Reading a minibinder interface on VapC45

A phenylalanine stands out from one helix of the target, the VapC45 PIN like domain-containing protein from Corynebacterium, and helices 2 and 3 of an 81-residue minibinder close around it. All structures and binding outcomes here are computed predictions, and none has been measured experimentally.

Target sequence: MRFFLDECLNHKMDDTLRAWLKKDEFLRSGPNIPFGLDDVSLIKRLEQLDVDVMITSDIKQMRSPDRTLERDQYRKSNIHWVGVPQSYVKGKARPFVQAANLFSVIHHVKAQIEQAQMPIAIELKPGIKYSGAPIADTFPI

Starting binder: STADDYAVLDEIDADDALDQDDDGSFEGIADRFRRRFHRATQRAYRRFTRKYSDPDSFNDAALRVIKDIVRKLSRKHGLDQ

Modelled complex:
Amino acid sequence: MRFFLDECLNHKMDDTLRAWLKKDEFLRSGPNIPFGLDDVSLIKRLEQLDVDVMITSDIKQMRSPDRTLERDQYRKSNIHWVGVPQSYVKGKARPFVQAANLFSVIHHVKAQIEQAQMPIAIELKPGIKYSGAPIADTFPI
Amino acid sequence: STADDYAVLDEIDADDALDQDDDGSFEGIADRFRRRFHRATQRAYRRFTRKYSDPDSFNDAALRVIKDIVRKLSRKHGLDQ
């Protein structure tokens, strides 16, 4: 499965993901995916590179009424979306907490995407309880 | 000492005796991995929060240890590649 890791995700998780999930690809902005693209142009570029999944902390892409063009483009491009909320402690981002949230559920996320028959959004929930509380809020884009 | 930063890995091994059987399904295995991963990362987070006041030192220790937590638990649950 080919993932794109949005710039808002801390780069220090990349080596762990790539070493752990060797059958998957984790792409970043660089020579083939320029920095500074608007979101619609970025999604079209990801489609050209056969990206399956966007991973981002910009959860407003799926929740804001102002982001319908982005949602339309995810649907047209057949790209799934994974939202990883930012975690802050004393007003500072904590990359460890963000990484822990993603890593704990990545196998559930991959399974849901593999079973999906249309582009889906998976918004991760911080602090998911052991008692069977939902891991993520999953819905059609 | 930095050797203490990895104490959670021994705690993971000690917790094996407390694991419950699942139905052997992929969802059951993935759910047990998730629960154990959360437990281990919360223990590590609390330990590092007490030990490191400097954000850079905290992040360096935490990201090294999370890599080893991932490796150990993935292997124990047959989720490694």
């Amino acid at each position: 499965m080919r993932f794109f890791l949005d710039e808002c995700l801390n780069h220090k998780m990349d080596d762990t993901l790539r070493a752990w999930l060797k059958k998957d690809e984790f792409l970043r902005s660089g020579p083939n995916i320029p920095f500074g693209l608007d979101d619609v142009s970025l999604i079209k570029r990801l489609e050209q590179l056969d990206v399956d999944v966007m991973i981002t902390s910009d959860i407003k892409q799926m929740r804001s009424p102002d982001r319908t063009l982005e949602r339309d483009q995810y649907r047209k491009s057949n790209i799934h979306w994974v939202g990883v909320p930012q975690s802050y402690v004393k007003g500072k981002a904590r990359p460890f907490v963000q990484a822990a949230n993603l890593f704990s559920v990545i196998h559930h996320v991959k399974a849901q995407i593999e079973q999906a028959q249309m582009p889906i959004a998976i918004e991760l929930k911080p602090g998911i309880k052991y008692s069977g509380a939902p891991i993520a809020d999953t819905f059609p884009i | 000492s930095t050797a203490d930063d990895y104490a959670v890995l021994d705690e993971i091994d000690a917790d094996d005796a407390l694991d419950q059987d699942d139905d052997g399904s992929f969802e059951g295995i993935a759910d047990r991995f998730r629960r154990r991963f959360h437990r281990a990362t919360q223990r590590a987070y609390r330990r590092f929060t007490r030990k490191y006041s400097d954000p850079d030192s905290f992040n360096d220790a935490a990201l090294r240890v999370i890599k080893d937590i991932v490796r150990k638990l993935s292997r124990k649950h047959g989720l490694d590649q």

That phenylalanine is the target's F96. The site runs from R94 past it to H108, with K12, T16 and W20 alongside. Each candidate makes one mutation in the working design, the best binder so far.

1. V70I enlarges a valine on binder helix 3 that rests against the target's W20 and F103. Predicted binding is weaker. Isoleucine keeps both partners, but the binder's F33 and I66 lose their respective contacts with the target's S104 and A99. The extra carbon may prop the surfaces apart.

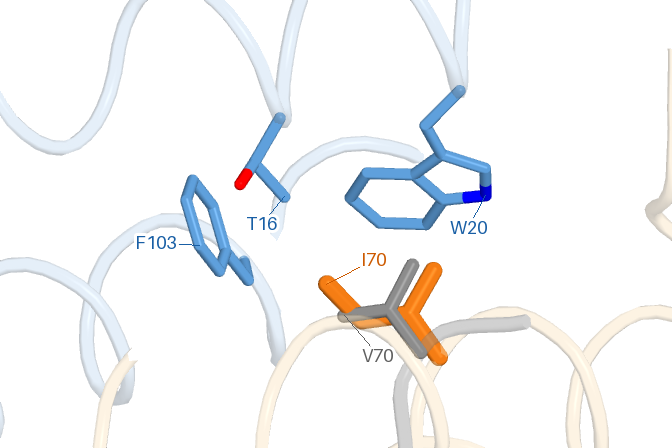
V70I, with the old side chain in gray, the new one in orange and the target's T16, W20 and F103 in blue. Only one of the repeated predictions is pictured each time, with dashes for its possible hydrogen bonds; the text follows the consensus of the predictions, so the two can differ.

2. F37Q replaces a ring on binder helix 2 that lies over the target's A100, F103 and S104. The mutation is predicted to be harmful. Glutamine reaches only S104, and its polar amide is probably a poor cover for this largely hydrophobic patch.

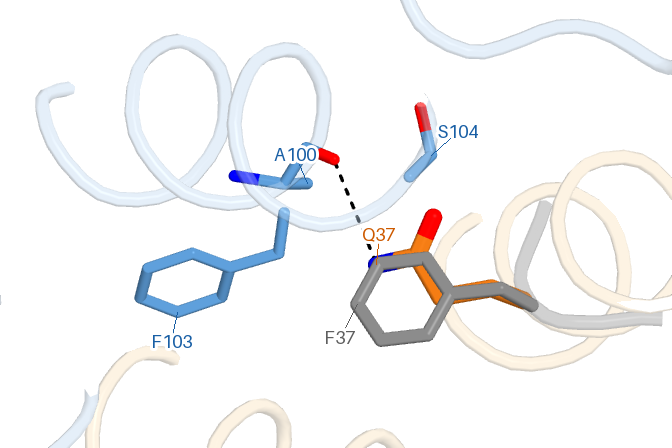
F37Q beside the target's A100, F103 and S104.

3. T41F puts a ring one turn further along, where threonine touches the target's F96 and A100. Predicted binding weakens. The ring keeps both and adds the target's I128, but neighbouring binder residues lose contacts with V97, A99 and F103. Its bulk seems to come at the expense of the surrounding packing.

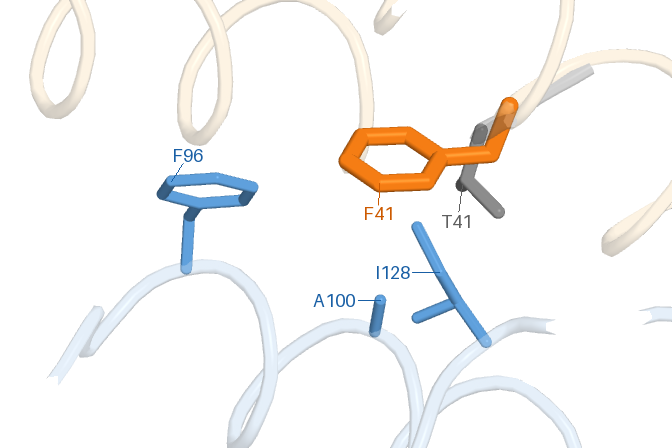
T41F with the target's F96, A100 and I128.

4. D31H changes a helix 2 aspartate that only grazes the target's H108. This is predicted to be damaging. Histidine is just as peripheral, while the binder's A30 and R34 each give up some packing and new hydrogen bonds appear elsewhere. These scattered shifts offer no clear explanation.

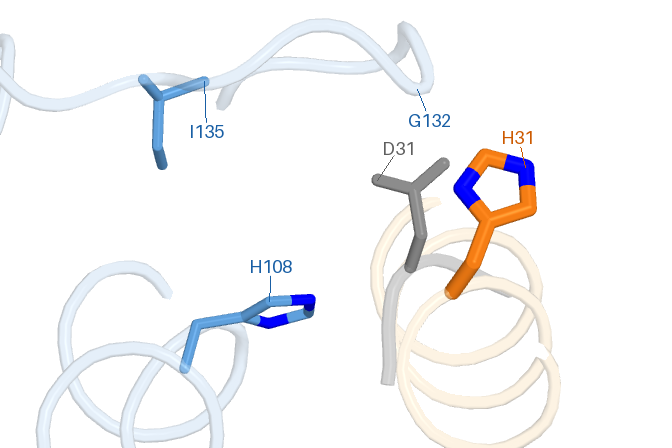
D31H near the target's H108, G132 and I135.

5. I66F alters a helix 3 isoleucine nestled among the target's F96, A99, A100 and F103. Predicted binding is much weaker. Phenylalanine retains F96 and A100 but misses A99 and F103, which suggests that a broad, rigid ring cannot settle into the hollow the branched chain fills.

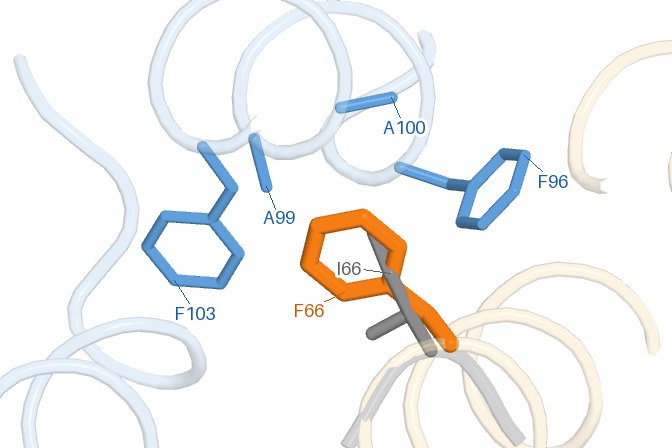
I66F among the target's F96, A99, A100 and F103.

6. F33Q exchanges the helix 2 phenylalanine that spans the target's W20, S104 and H107. It is predicted to be severely harmful. The binder can no longer be placed reliably, so there are no new contacts to read. The ring probably anchors this end of the interface.

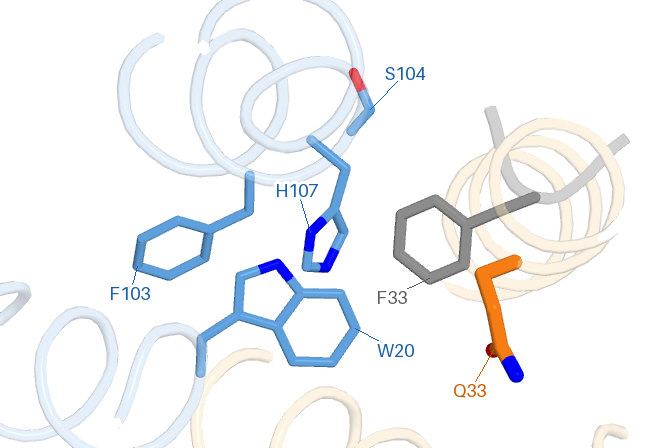
F33Q with the target's W20, F103, S104 and H107.

7. R34F changes the next residue, an arginine lying along the target's S104, V105, H108 and I135. The mutation is predicted to be very damaging, and the position of the binder is again uncertain. A stiff aromatic ring may not fit where the flexible arginine lies. The starting sequence remains the working design.

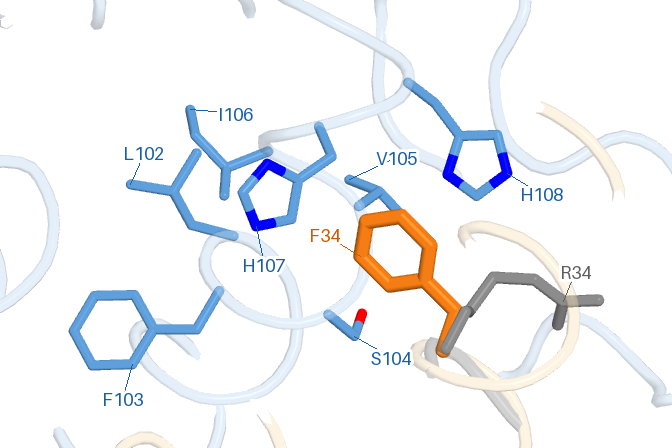
R34F laid onto the earlier design's pose, beside target residues L102 through H108.

8. L63W enlarges a helix 3 leucine whose only target partner is K12. Predicted binding is stronger, and W63 enters the working design. Tryptophan keeps K12 and spreads over the target's N10, M13, P95, F96 and A99. The indole likely fills space that leucine leaves open between two segments of the target. The binder's tail also gains backbone hydrogen bonds to the target's W20.

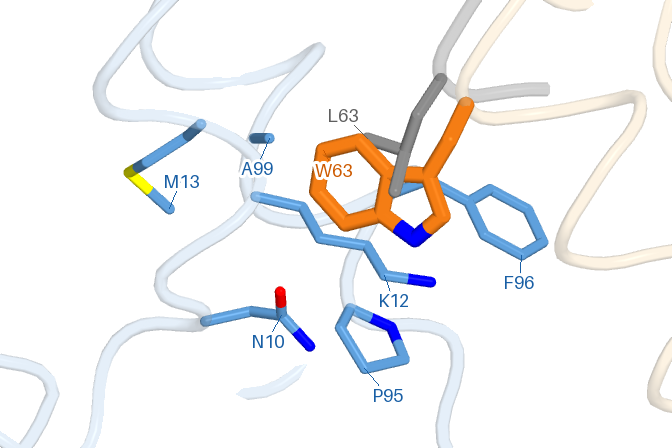
L63W amid the target's N10, K12, M13, P95, F96 and A99.

9. Y45D replaces a helix 2 tyrosine that leans on the target's F96 and V97 and hydrogen bonds to the F96 backbone. It is predicted to be advantageous and is carried forward with W63. Aspartate still touches F96 and forms a salt bridge with the target's R94, which also gains a hydrogen bond to the binder's T49. This polar pairing plausibly repays the loss of the tyrosine's contacts.

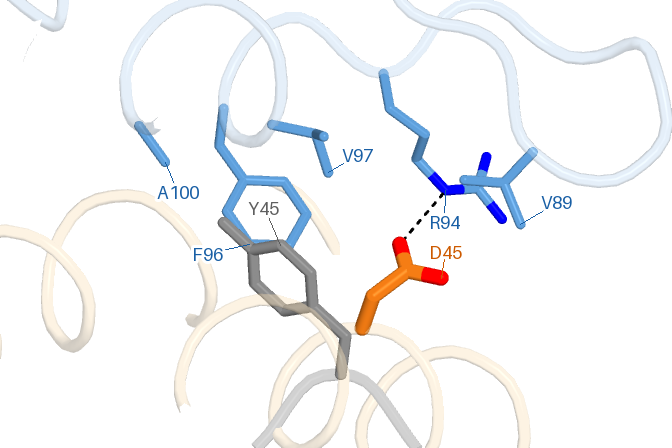
Y45D beside the target's R94, F96 and V97.

10. D45F returns a ring to that position, removing the aspartate that meets the target's R94 and F96. The swap is predicted to be tolerated, with little change, and D45 stays. Phenylalanine contacts F96 and V97, while the salt bridge and the hydrogen bond from binder T49 disappear. Hydrophobic packing apparently compensates, though the contacts do not explain why the similar tyrosine fares less well.

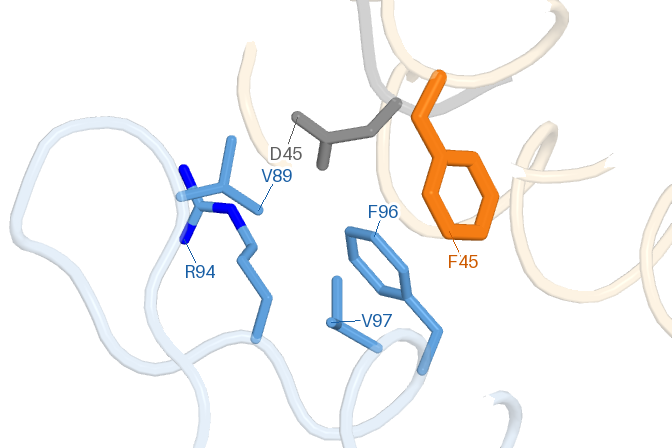
D45F with the target's V89, R94, F96 and V97.

11. F58N changes a helix 3 phenylalanine set against the target's R94 and F96. Predicted binding is weaker. Asparagine hydrogen bonds to R94 but leaves F96, and the binder's T49 loses its own bond to R94. Trading one hydrogen bond for another probably leaves nothing to offset the missing ring.

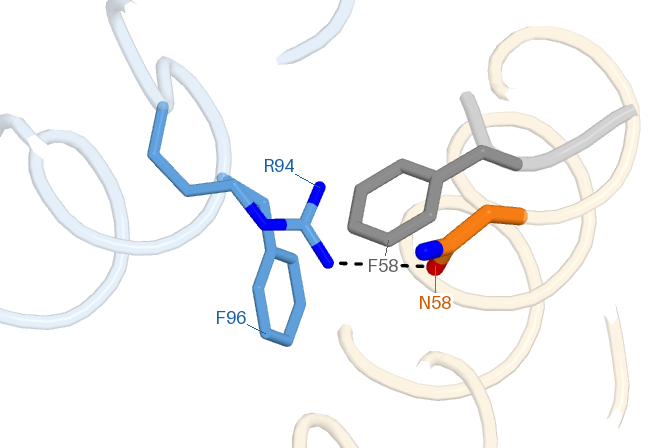
F58N next to the target's R94 and F96.

12. V70A trims the valine that now touches the target's T16, W20 and F103. It is predicted to be harmless but brings no gain, so valine stays. Alanine contacts only W20, to which its backbone also hydrogen bonds. The valine's additional packing appears dispensable.

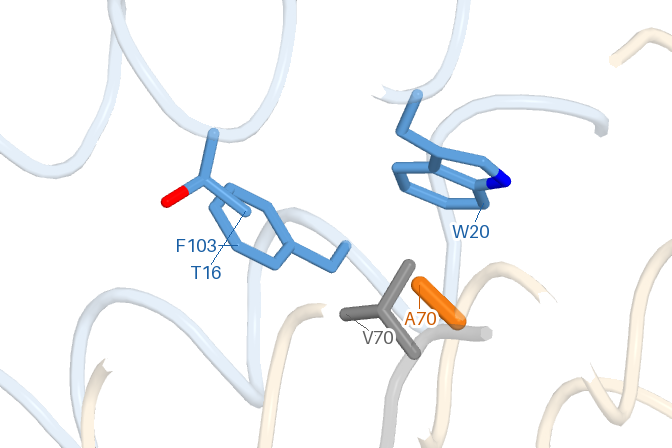
V70A beside the target's T16, W20 and F103.

13. D45I substitutes a branched hydrophobic chain for the aspartate paired with the target's R94 and touching F96. This is predicted to be harmful. Isoleucine keeps F96 alone, and the binder's T49 and F58 both let go of R94. The likely trouble is that it offers neither aspartate's salt bridge nor phenylalanine's reach to the target's V97.

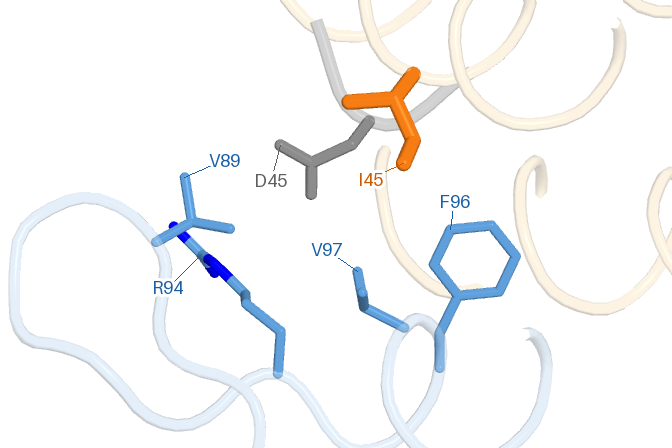
D45I near the target's V89, R94, F96 and V97.

14. R34D reverses the charge of the arginine, which in this working design runs along the target's S104, V105, I128 and I135. Predicted binding is about the same, and R34 is retained. Aspartate touches only S104, while the binder's D31 picks up a hydrogen bond to the target's H108. Neither length nor positive charge seems essential here, so the earlier R34F result more likely reflects the ring itself, although the background differs.

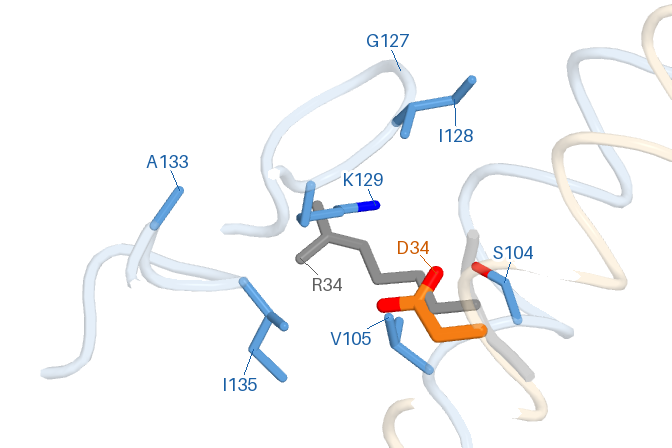
R34D with the target's S104, V105, I128 and I135.

15. V70M lengthens the side chain facing the target's T16, W20 and F103. Predicted binding is far weaker. Methionine keeps W20 and F103 but loses T16, and the binder's F33 parts from W20. Taken with isoleucine and alanine, this suggests a space with little room for anything larger than valine.

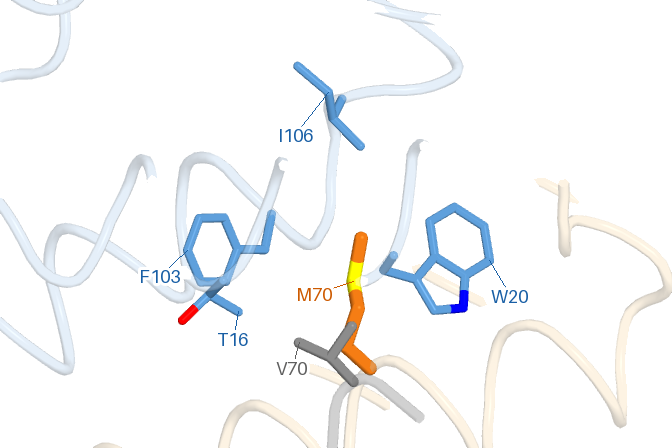
V70M among the target's T16, W20, F103 and I106.

16. F37W widens the ring that covers the target's A100, F103 and S104. The mutation is predicted to be highly damaging. Tryptophan keeps A100 but turns toward F96, V97 and I128, abandoning F103 and S104. Glutamine also loses F103, so the position probably needs a hydrophobic group sized to sit on that residue.

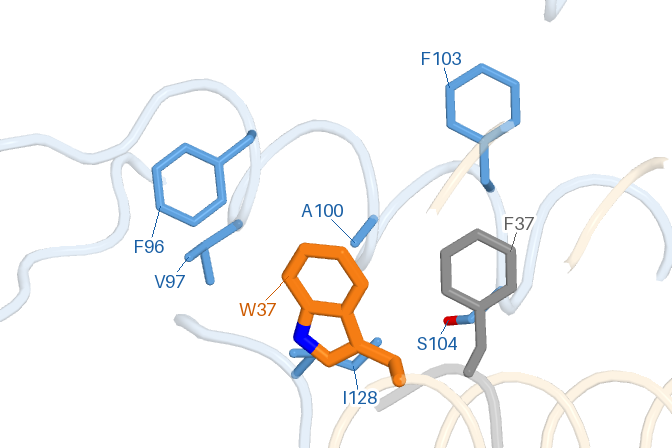
F37W with the target's F96, V97, A100, F103, S104 and I128.

17. W63V shrinks the tryptophan that links the target's N10, K12 and M13 to P95, F96 and A99. Predicted binding is much weaker. Valine reaches only K12 and M13, and is presumably too short to bridge the two segments.

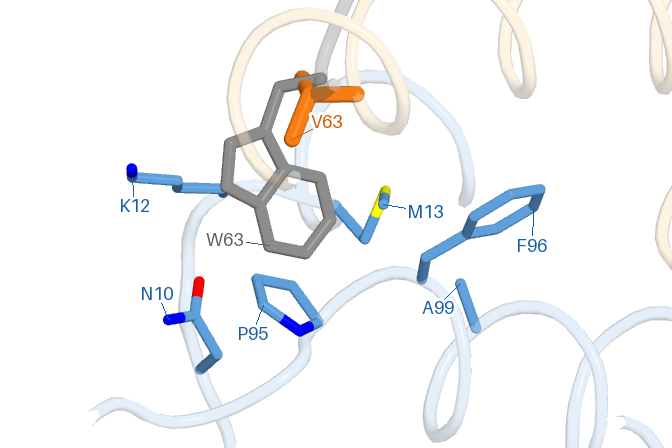
W63V amid the target's N10, K12, M13, P95, F96 and A99.

18. H38V replaces a helix 2 histidine in contact with the target's G127. It is predicted to be helpful, and V38 joins W63 and D45 in the working design. Valine touches the same glycine, but the binder's Q42 now hydrogen bonds to the backbone of target I128, while binder F37 and A44 reach target A99 and F96, respectively. Other contacts drop out, including that between binder W63 and target F96. The smaller side chain may let helix 2 seat more comfortably.

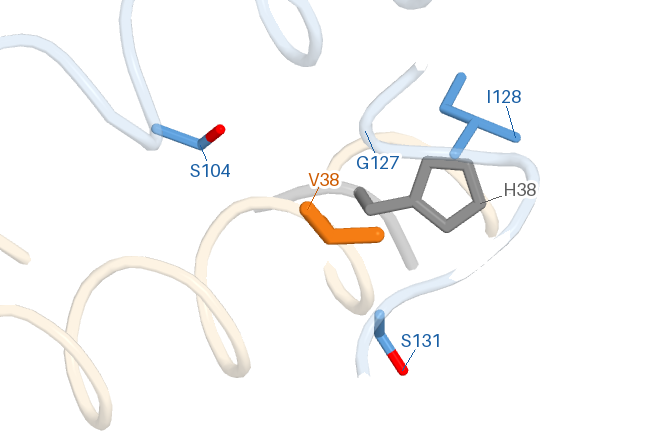
H38V near the target's S104, G127, I128 and S131.

19. W63L restores leucine where tryptophan now meets the target's N10, K12, M13, P95 and F103. The reversion is predicted to be harmful, so tryptophan stays. Leucine again touches only K12, supporting the idea that the indole's reach still matters with D45 and V38 present.

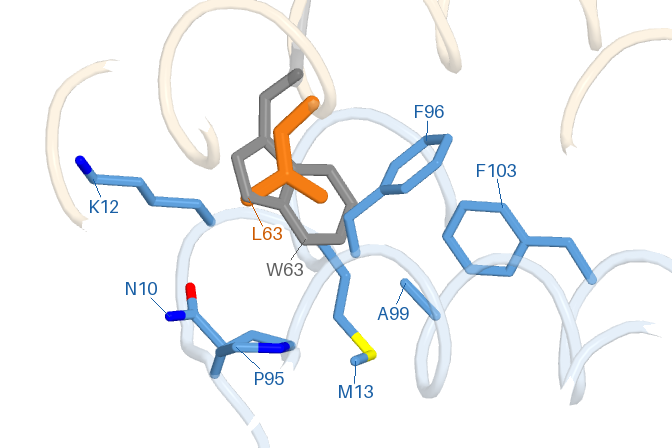
W63L with the target's N10, K12, M13, P95 and F103.

The best design of the series is H38V+Y45D+L63W. Its predicted binding is much stronger than that of the start, and its interface is modelled with confidence.

Final binder: STADDYAVLDEIDADDALDQDDDGSFEGIADRFRRRFVRATQRADRRFTRKYSDPDSFNDAAWRVIKDIVRKLSRKHGLDQ

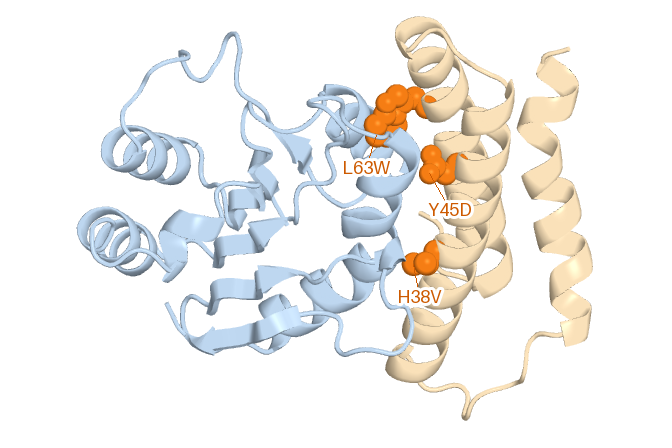
The final complex, with the target in pale blue, the binder in pale orange and the side chains changed by H38V+Y45D+L63W as orange spheres.

The predictions favor a closely fitted hydrophobic core against the target's W20 and its helix from F96 to H107. On the binder, that means phenylalanine at 33 and 37, isoleucine at 66, phenylalanine at 58 beside the target's F96, and tryptophan at 63 to span from the target's K12 and M13 to P95. Compact residues are preferred nearby: valine at 38, threonine at 41, and valine or alanine at 70.

The edges allow more choice. Binder position 45 can pair an aspartate with the target's R94 or lay a phenylalanine on F96 and V97, whereas tyrosine and isoleucine are predicted to do less well. Position 34 accepts arginine or aspartate. The predictions argue against polar amides at 33, 37 and 58, smaller aliphatic chains at 63, histidine at 31 and phenylalanine at 34. They also disfavor extra bulk at 37, 41, 66 and 70, even where the larger side chain reaches new parts of the target.